# Fitting an antibody to a charged helix-turn-helix surface

Charged side chains are awkward to bind. They are already well solvated, so a binder that covers them must replace the water it pushes aside. That was the problem posed by this helix-turn-helix protein from Lachnospiraceae, whose site mixed acidic, basic and hydrophobic residues across helices and loops.

Target sequence: MQIEKYIADKITFLCEKRDISKYRLSQLSGISQSSLGRIMAQENLPSLITLEKICAALGVTLSQLFSGR

Starting antibody Fv: VH: EVQLVESGGGLVQPGGSLRLSCAASGFPLPILSIHWVRQAPGKGLEWVASISGYDGHAYYADSVKGRFTISADTSKNTAYLQMNSLRAEDTAVYYCARLINGFGPSSPYNRSYWGQGTLVTVSS VL: DIQMTQSPSSLSASVGDRVTITCRASQSIGDDLAWYQQKPGKAPKLLIYSASTLQSGVPSRFSGSRSGTDFTLTISSLQPEDFATYYCQQYYSEPLTFGQGTKVEIK

Predicted structure:
């Protein structure tokens, strides 16, 4: 599985399990909705800094995000 | 089976207050974002408020900011809409709903659920 | 706030007609648009989400598309049960907003 797909699927799963909207994630992470949309569509590979912000907003670590890899 | 059931509607005078309840069943709570959507008689749908299931953050339509408060009680699987300083233009059927949350088309959680509605009439 | 401008406000059509309803967003919302059907006395029913994805159980005569900020709901062959009011709704950001609605009447 490509890394872009893994990241998109994992973030989508976490957001759905936490019942958090893309808009609320954008507010909590400081990542724009357009940037989140591109990550979710597997059009961009996010930076580690971007992933750290997303993880912090979702209450997980980078290690936890990649635990299935 | 997933159900959302509204209650607490009724007749109230302008300036009065009501509290609506939305009882949820068939969902794993407290991870449940709830929206209130209203529809004035013969009119279209108007989104009113929502509460994020993740952190309890609330959002409001401009037409109700400062007058309405959305909240949730996870121990009762129930969301509330406290409506104060009611006006004639607040007369509507009020639905509670779980709406689509903005994730991609392949998500298995892209569903909407609506209650039956409860009527609020604001009249002198 | 994102305004959703829906047109037409009403239309009359015959069974079998192709019906097209449009919705324009006041800013980019990507594909974060849903279409609802509402029959009198009932809660809205989701037809389409993500601009073009049919909800489970929705007949294939319904379709959705996007061009920029313009969104279209199409009913390819109108059936008697399609008499209803249709709403678009953006879910890109709170406050969520609906179009004004389109009442579809069968001649």

All structures and binding effects here were computed, not measured. H: and L: mark the antibody's heavy and light chains, target residues have no prefix, and numbering is sequential along each chain.

## Candidate 1

When introduced into the starting design, H:Asn101Gly/L:Ser93Asn impaired predicted binding. H:Asn101, in CDR-H3, had rested against Ser21 and made a backbone hydrogen bond with Lys22, while L:Ser93, in CDR-L3, lay against Tyr23. Glycine may have loosened the loop, but no reliable pose emerged to check this. The starting design remained the working design.

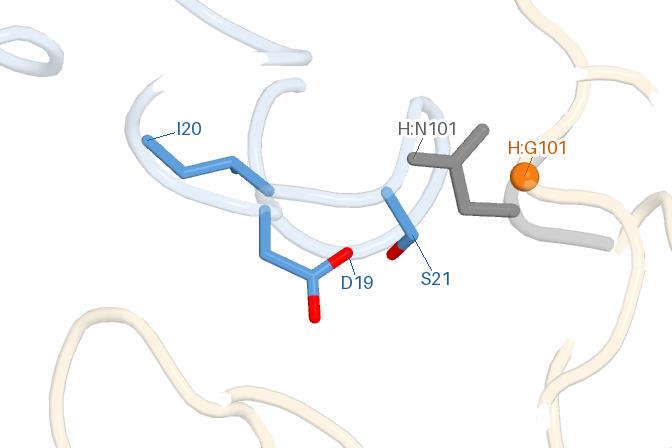
H:Asn101Gly near Asp19, Ile20 and Ser21, with the old side chain in gray, the new in orange and target residues in blue. Dashes in these pictures mark polar contacts in a single prediction; the description keeps to bonds found in a majority of the models.

## Candidate 2

H:Leu32Ala/H:Ser52Thr/H:Asn101Met was expected to weaken the complex and was dropped. H:Leu32, in CDR-H1, had bonded to Asp19 through its backbone, and H:Ser52, in CDR-H2, had only grazed Asp19 and Arg24. Methionine replaced a compact amide with a longer, greasier chain beside Ser21. The binding mode was uncertain, leaving the cause unresolved.

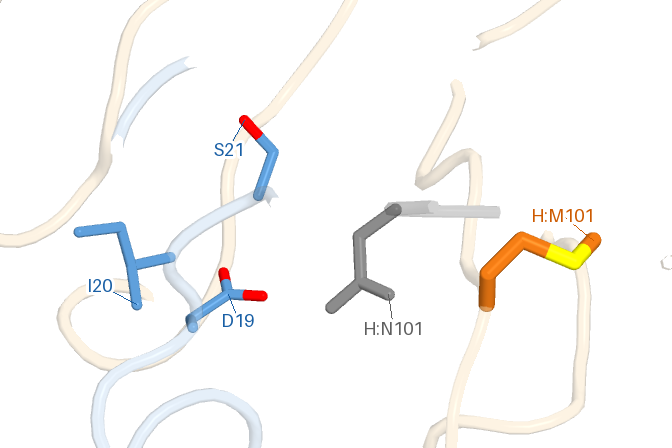
H:Asn101Met laid onto the earlier design's pose, near Asp19, Ile20 and Ser21.

## Candidate 3

With the working design as the baseline, H:Leu32Ile/H:Asn101Pro sharply lowered predicted affinity and was discarded. Proline lacks a backbone NH, and isoleucine branches close to the main chain, so either could have disturbed the backbone bonds to Lys22 and Asp19. Again the antibody could not be placed with confidence.

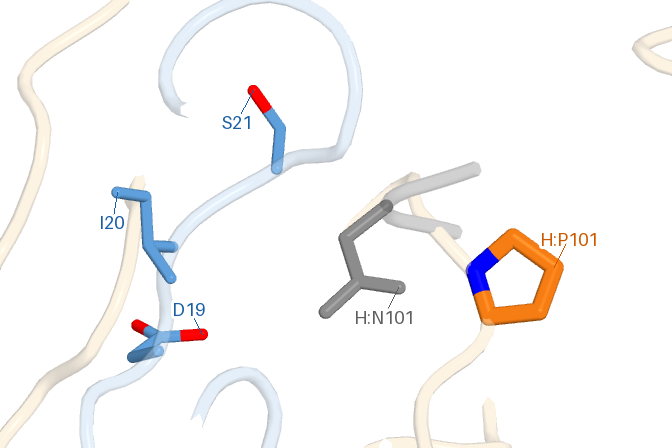
H:Asn101Pro laid onto the earlier design's pose, near Asp19, Ile20 and Ser21.

## Candidate 4

H:Ile31Val/H:Tyr54Leu/L:Asp32Asn came out far worse than the working design in predicted binding and was not kept. H:Ile31, in CDR-H1, had no steady contact. H:Tyr54, in CDR-H2, had nestled among Arg18, Ile20, Leu28 and Leu58 and hydrogen-bonded to the Ala57 backbone. L:Asp32, in CDR-L1, had formed a salt bridge with Lys22. Losing the ring, the charge or both plausibly hurt, though there was no dependable pose to inspect.

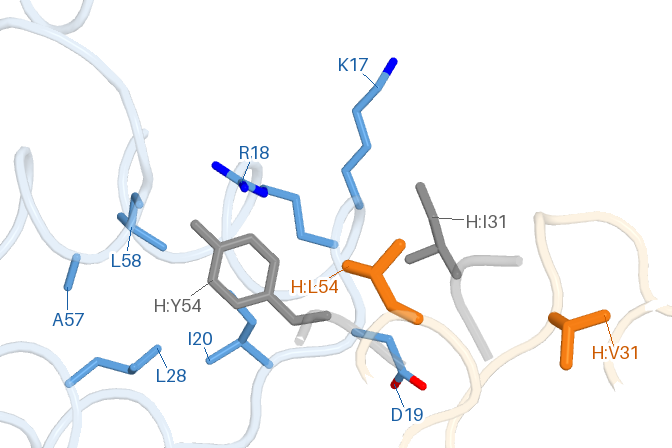
H:Tyr54Leu and H:Ile31Val, with target residues including Arg18, Ile20, Leu28 and Leu58.

## Candidate 5

With H:Tyr109Arg, the binder appeared in the model to bind about as tightly as before. This CDR-H3 residue traded packing against Glu16 for packing and a salt bridge with Asp19. Since H:Arg98 already paired with Asp19, a second positive partner may only have made up for the lost contact. Tyrosine stayed.

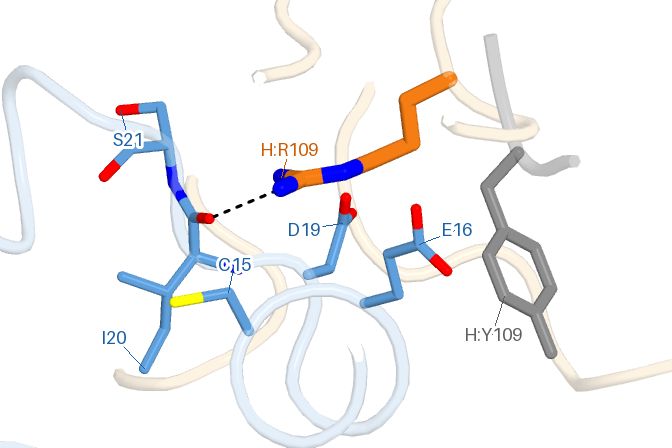
H:Tyr109Arg near Glu16 and Asp19.

## Candidate 6

The computed binding call for H:Ile31Ser/H:Pro105Lys was a large gain, making this the working design. Neither original residue had held the target steadily. H:Ser31 now brushed Lys17, Arg18 and Asp19, H:Lys105 in CDR-H3 made no lasting contact, and H:Ser33 lost one bond to Asp19. These contacts hardly explained the gain. Serine may have suited the charged surroundings, or removing proline may have relaxed the loop.

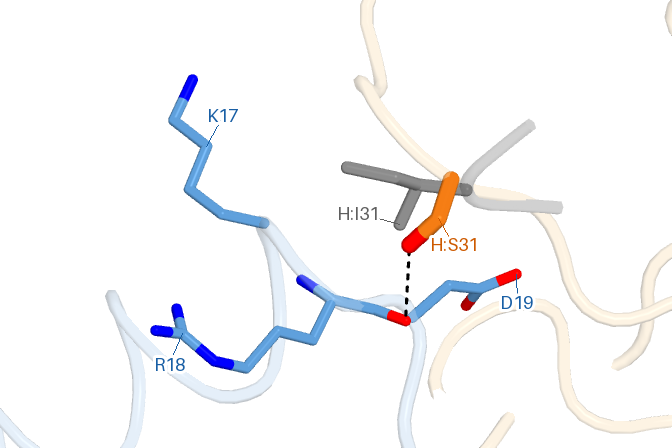
H:Ile31Ser beside Lys17, Arg18 and Asp19.

## Candidate 7

Introducing H:Gly102Ser/L:Ser93Glu/L:Glu94Pro improved predicted binding, and all three edits were carried forward. H:Ser102 gave CDR-H3 a light touch on Lys22, while both CDR-L3 positions still leaned on Tyr23. Elsewhere, H:Tyr54 added packing against Ala57, and H:Tyr59 let go of Arg24. Replacing glycine and adding proline both restrict a backbone, so firmer loops were a possible cause.

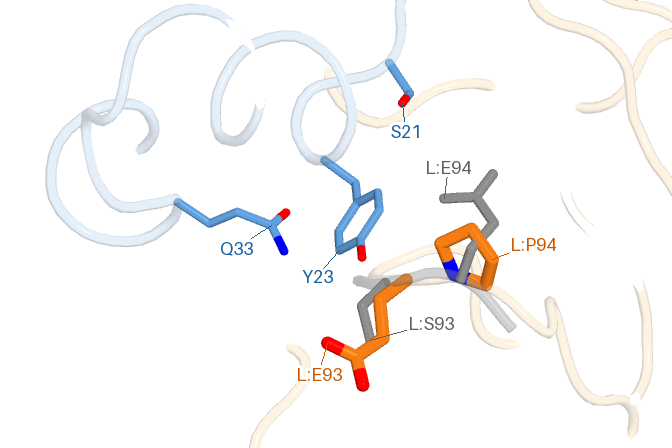
L:Ser93Glu and L:Glu94Pro near Ser21, Tyr23 and Gln33.

## Candidate 8

H:Asp55Leu/H:Arg98Ile was expected to weaken the complex severely and was set aside. H:Asp55, in CDR-H2, had formed a salt bridge with Arg24, as had H:Arg98, at the base of CDR-H3, with Asp19. Hydrocarbon side chains could satisfy neither charge, a likely reason that no convincing pose was found.

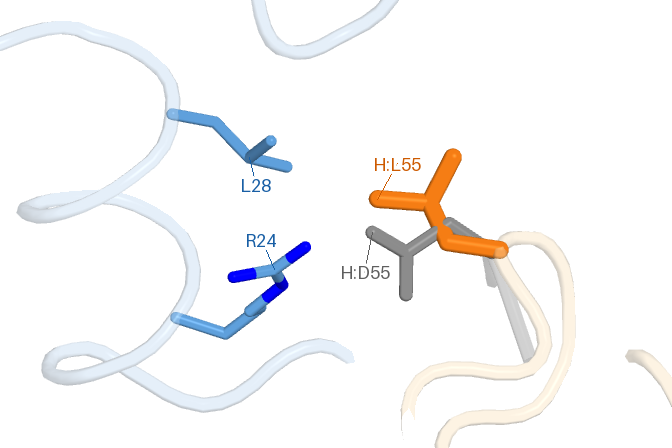
H:Asp55Leu laid onto the earlier design's pose, near Arg24 and Leu28.

## Candidate 9

Against the working design, the reversion L:Pro94Glu lowered predicted affinity, so proline stayed. Both residues packed against Tyr23, and H:Tyr59 even regained its Arg24 contacts. Proline's advantage may therefore have come from shaping CDR-L3, or from avoiding a second negative charge beside L:Glu93.

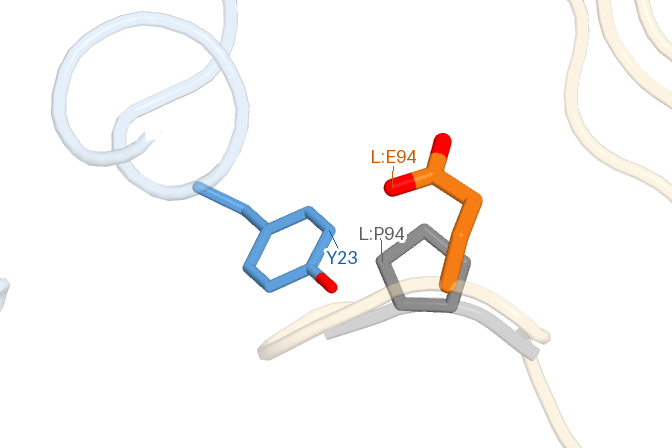
L:Pro94Glu beside Tyr23.

## Candidate 10

Predicted binding was worse with H:Ser52Gln/H:Phe103Asn/L:Asp32Trp, which was dropped. H:Phe103, in CDR-H3, had sat among Cys15, Ser21, Lys22, Leu25 and Met40, whereas asparagine made no steady contact. L:Trp32 packed against Lys22 in place of the salt bridge, H:Gln52 merely skimmed the target, and L:Tyr92 lost its bond to Gln33. New contacts with Glu16 and Lys17 apparently could not compensate. Vacating the largely hydrophobic patch was a plausible cost, though it was not tested alone.

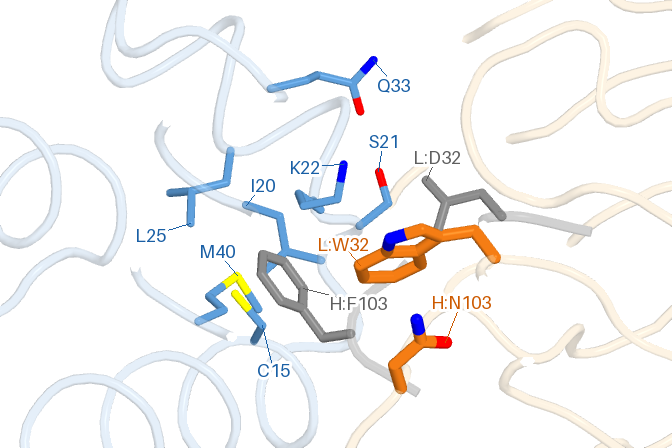
H:Phe103Asn and L:Asp32Trp, with target residues including Cys15, Lys22, Leu25 and Met40.

## Candidate 11

With H:Gly104Ser, the binder was modelled to bind more tightly, and this became the working design. Glycine had made no steady contact, and serine only grazed Glu16, but its CDR-H3 neighbours changed. H:Lys105 now packed against Thr12, and both it and H:Ser106 made backbone hydrogen bonds to Glu16, while H:Ser107 gave up its own bond there. Serine probably favored a loop shape that presented the backbone to this carboxylate.

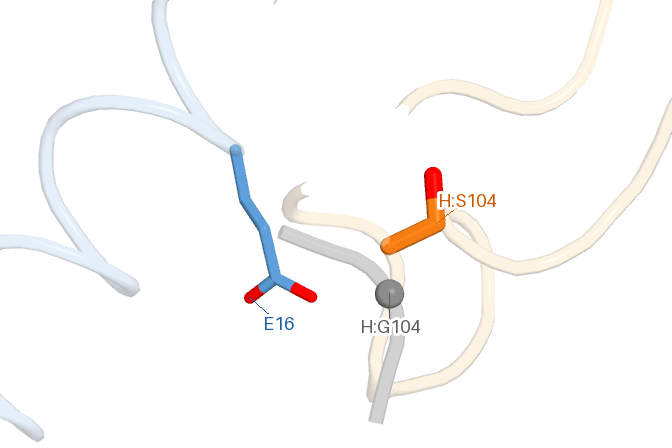
H:Gly104Ser beside Glu16.

## Candidate 12

The computed call for H:Tyr54Trp/H:Ser106His/L:Tyr92His was a loss, and the working design stood. Tryptophan still met Arg18, Ile20 and Leu58, but lost Leu28 and the tyrosine's hydrogen bonds to the backbone of Ala57, Leu58 and Gly59. H:His106 left Glu16, and H:Lys105 also disengaged. In CDR-L3, L:His92 kept the backbone bond to Gln33 without the packing. Any of these losses could have contributed.

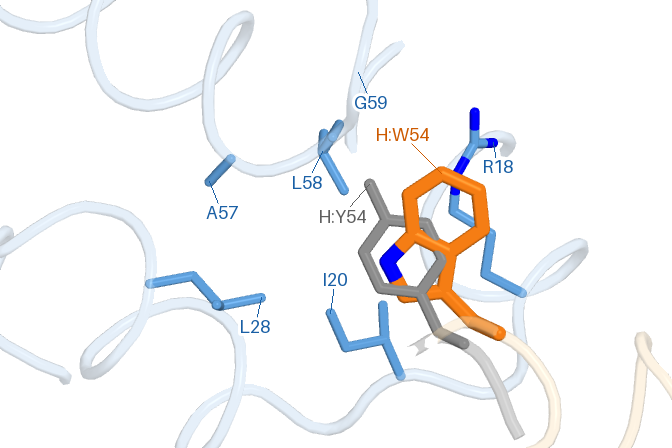
H:Tyr54Trp among Arg18, Ile20, Leu28, Ala57, Leu58 and Gly59.

## Candidate 13

When introduced into the working design, H:Tyr59Val impaired predicted binding and was not retained. This CDR-H2 tyrosine had packed against Tyr23 and hydrogen-bonded to Gln27. Valine, short and without a hydroxyl, did neither. The CDR-H3 backbone bonds to Glu16 also vanished, suggesting that the effect spread across the interface.

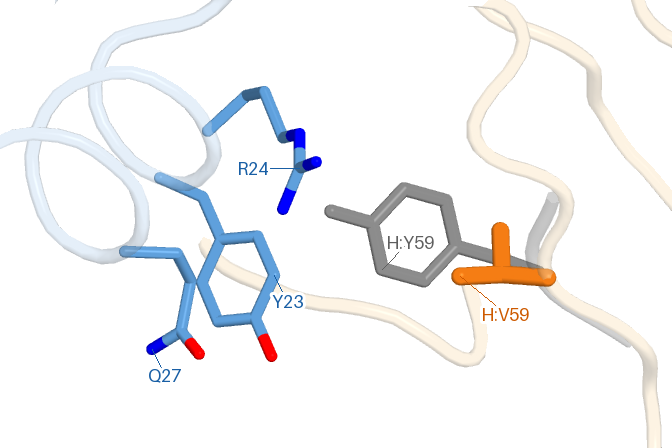
H:Tyr59Val near Tyr23, Arg24 and Gln27.

## Candidate 14

H:Arg98His was expected to weaken the complex greatly, so arginine stayed. Histidine, shorter and mostly neutral, scarcely reached Asp19, and the salt bridge disappeared. H:Ser33 regained a bond to Asp19, while H:Tyr54 lost one to Gly59. This single edit suggested that a neutral hydrogen bond could not replace the charge pair.

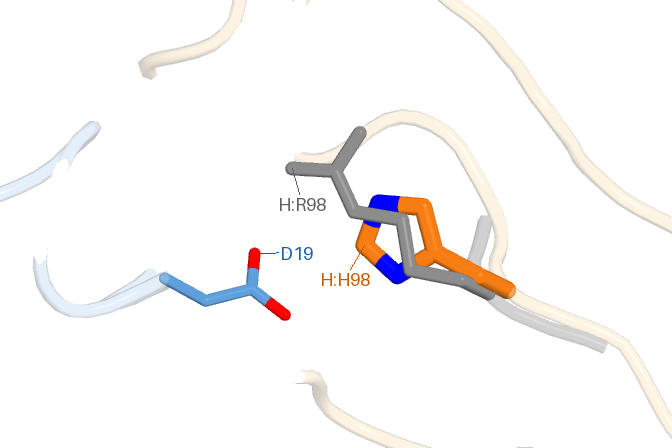
H:Arg98His near Asp19.

## Candidate 15

Relative to the working design, L:Glu93Phe sharply lowered predicted affinity and was discarded. Phenylalanine still packed against Tyr23, but the antibody shifted. H:Tyr54 lost Leu28, and H:Lys105 lost Thr12 and Glu16. The bulky ring may have been accommodated at the expense of the heavy chain's fit.

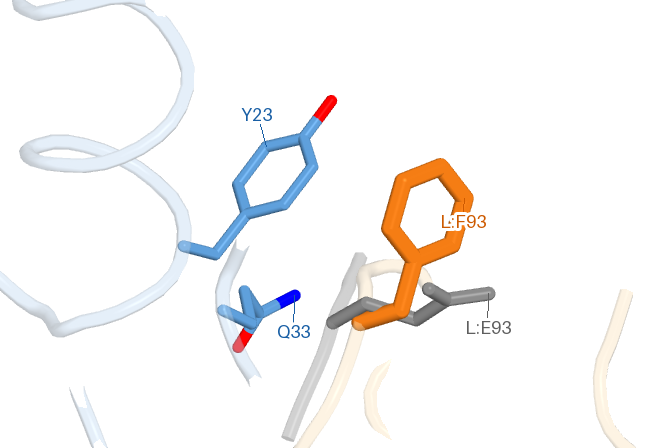
L:Glu93Phe near Tyr23 and Gln33.

## Candidate 16

H:Asn101Tyr/L:Tyr92Ile fared far worse in predicted binding and was not kept. H:Asn101 had by now been hydrogen-bonding to Asp19, and tyrosine retained only the packing against Ser21. L:Ile92 lost the bond and close packing with Gln33. H:Ser102 and H:Lys105 also shed contacts, so both chains seemed to have loosened their hold.

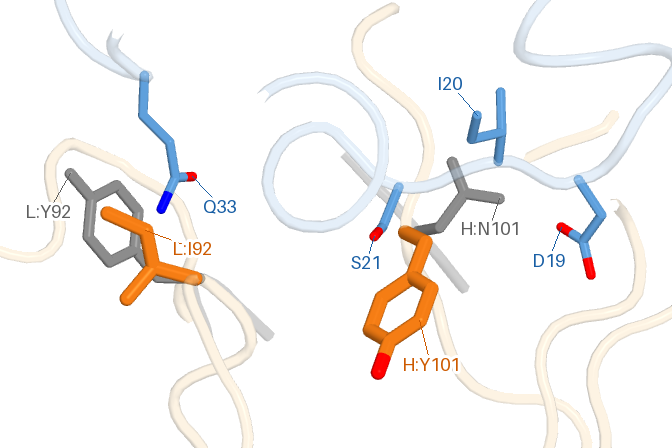
H:Asn101Tyr and L:Tyr92Ile, with Asp19, Ile20, Ser21 and Gln33.

## The resulting design

Candidate 11 was the best overall, with a confidently modelled interface and far better predicted binding than the start. It carried H:Ile31Ser/H:Gly102Ser/H:Gly104Ser/H:Pro105Lys/L:Ser93Glu/L:Glu94Pro.

Final sequence: VH: EVQLVESGGGLVQPGGSLRLSCAASGFPLPSLSIHWVRQAPGKGLEWVASISGYDGHAYYADSVKGRFTISADTSKNTAYLQMNSLRAEDTAVYYCARLINSFSKSSPYNRSYWGQGTLVTVSS VL: DIQMTQSPSSLSASVGDRVTITCRASQSIGDDLAWYQQKPGKAPKLLIYSASTLQSGVPSRFSGSRSGTDFTLTISSLQPEDFATYYCQQYYEPPLTFGQGTKVEIK

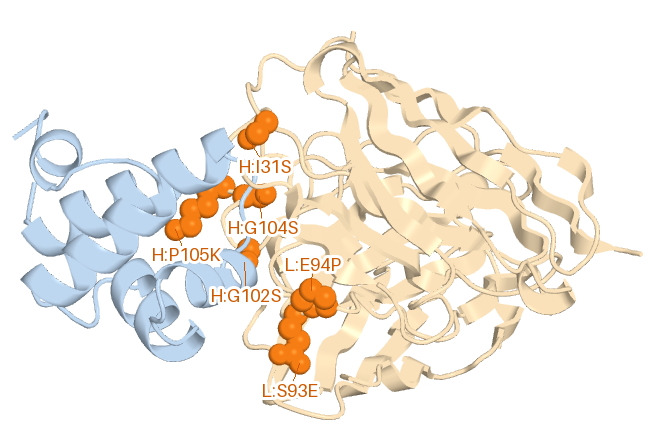
The whole final complex, with the target in pale blue, the binder in pale orange and side chains that differ from the start as orange spheres.

## What this target wants

The predictions favored a long, positive side chain at H:98 to pair with Asp19, and tyrosine at H:59 to reach Tyr23 and Gln27. Single edits also supported serine at H:104, which appeared to set CDR-H3 against Glu16, and proline at L:94 beside Tyr23.

Other preferences rested on combined edits and were less certain. These were acids at H:55 and L:32 for Arg24 and Lys22, a compact amide at H:101 near Asp19, and serine at H:106 for Glu16. Aromatic rings belonged here too: H:Tyr54 between Ile20, Leu28 and Leu58, H:Phe103 against Leu25 and Met40, and L:Tyr92 on Gln33. H:Ser31 and H:Lys105 were favored as a pair.

The predictions argued against removing salt bridges, trading those aromatic residues away or putting a bulky ring at L:93, and an extra charge aimed at Asp19 bought nothing. They favored keeping the existing anchors and adjusting the loop residues around them.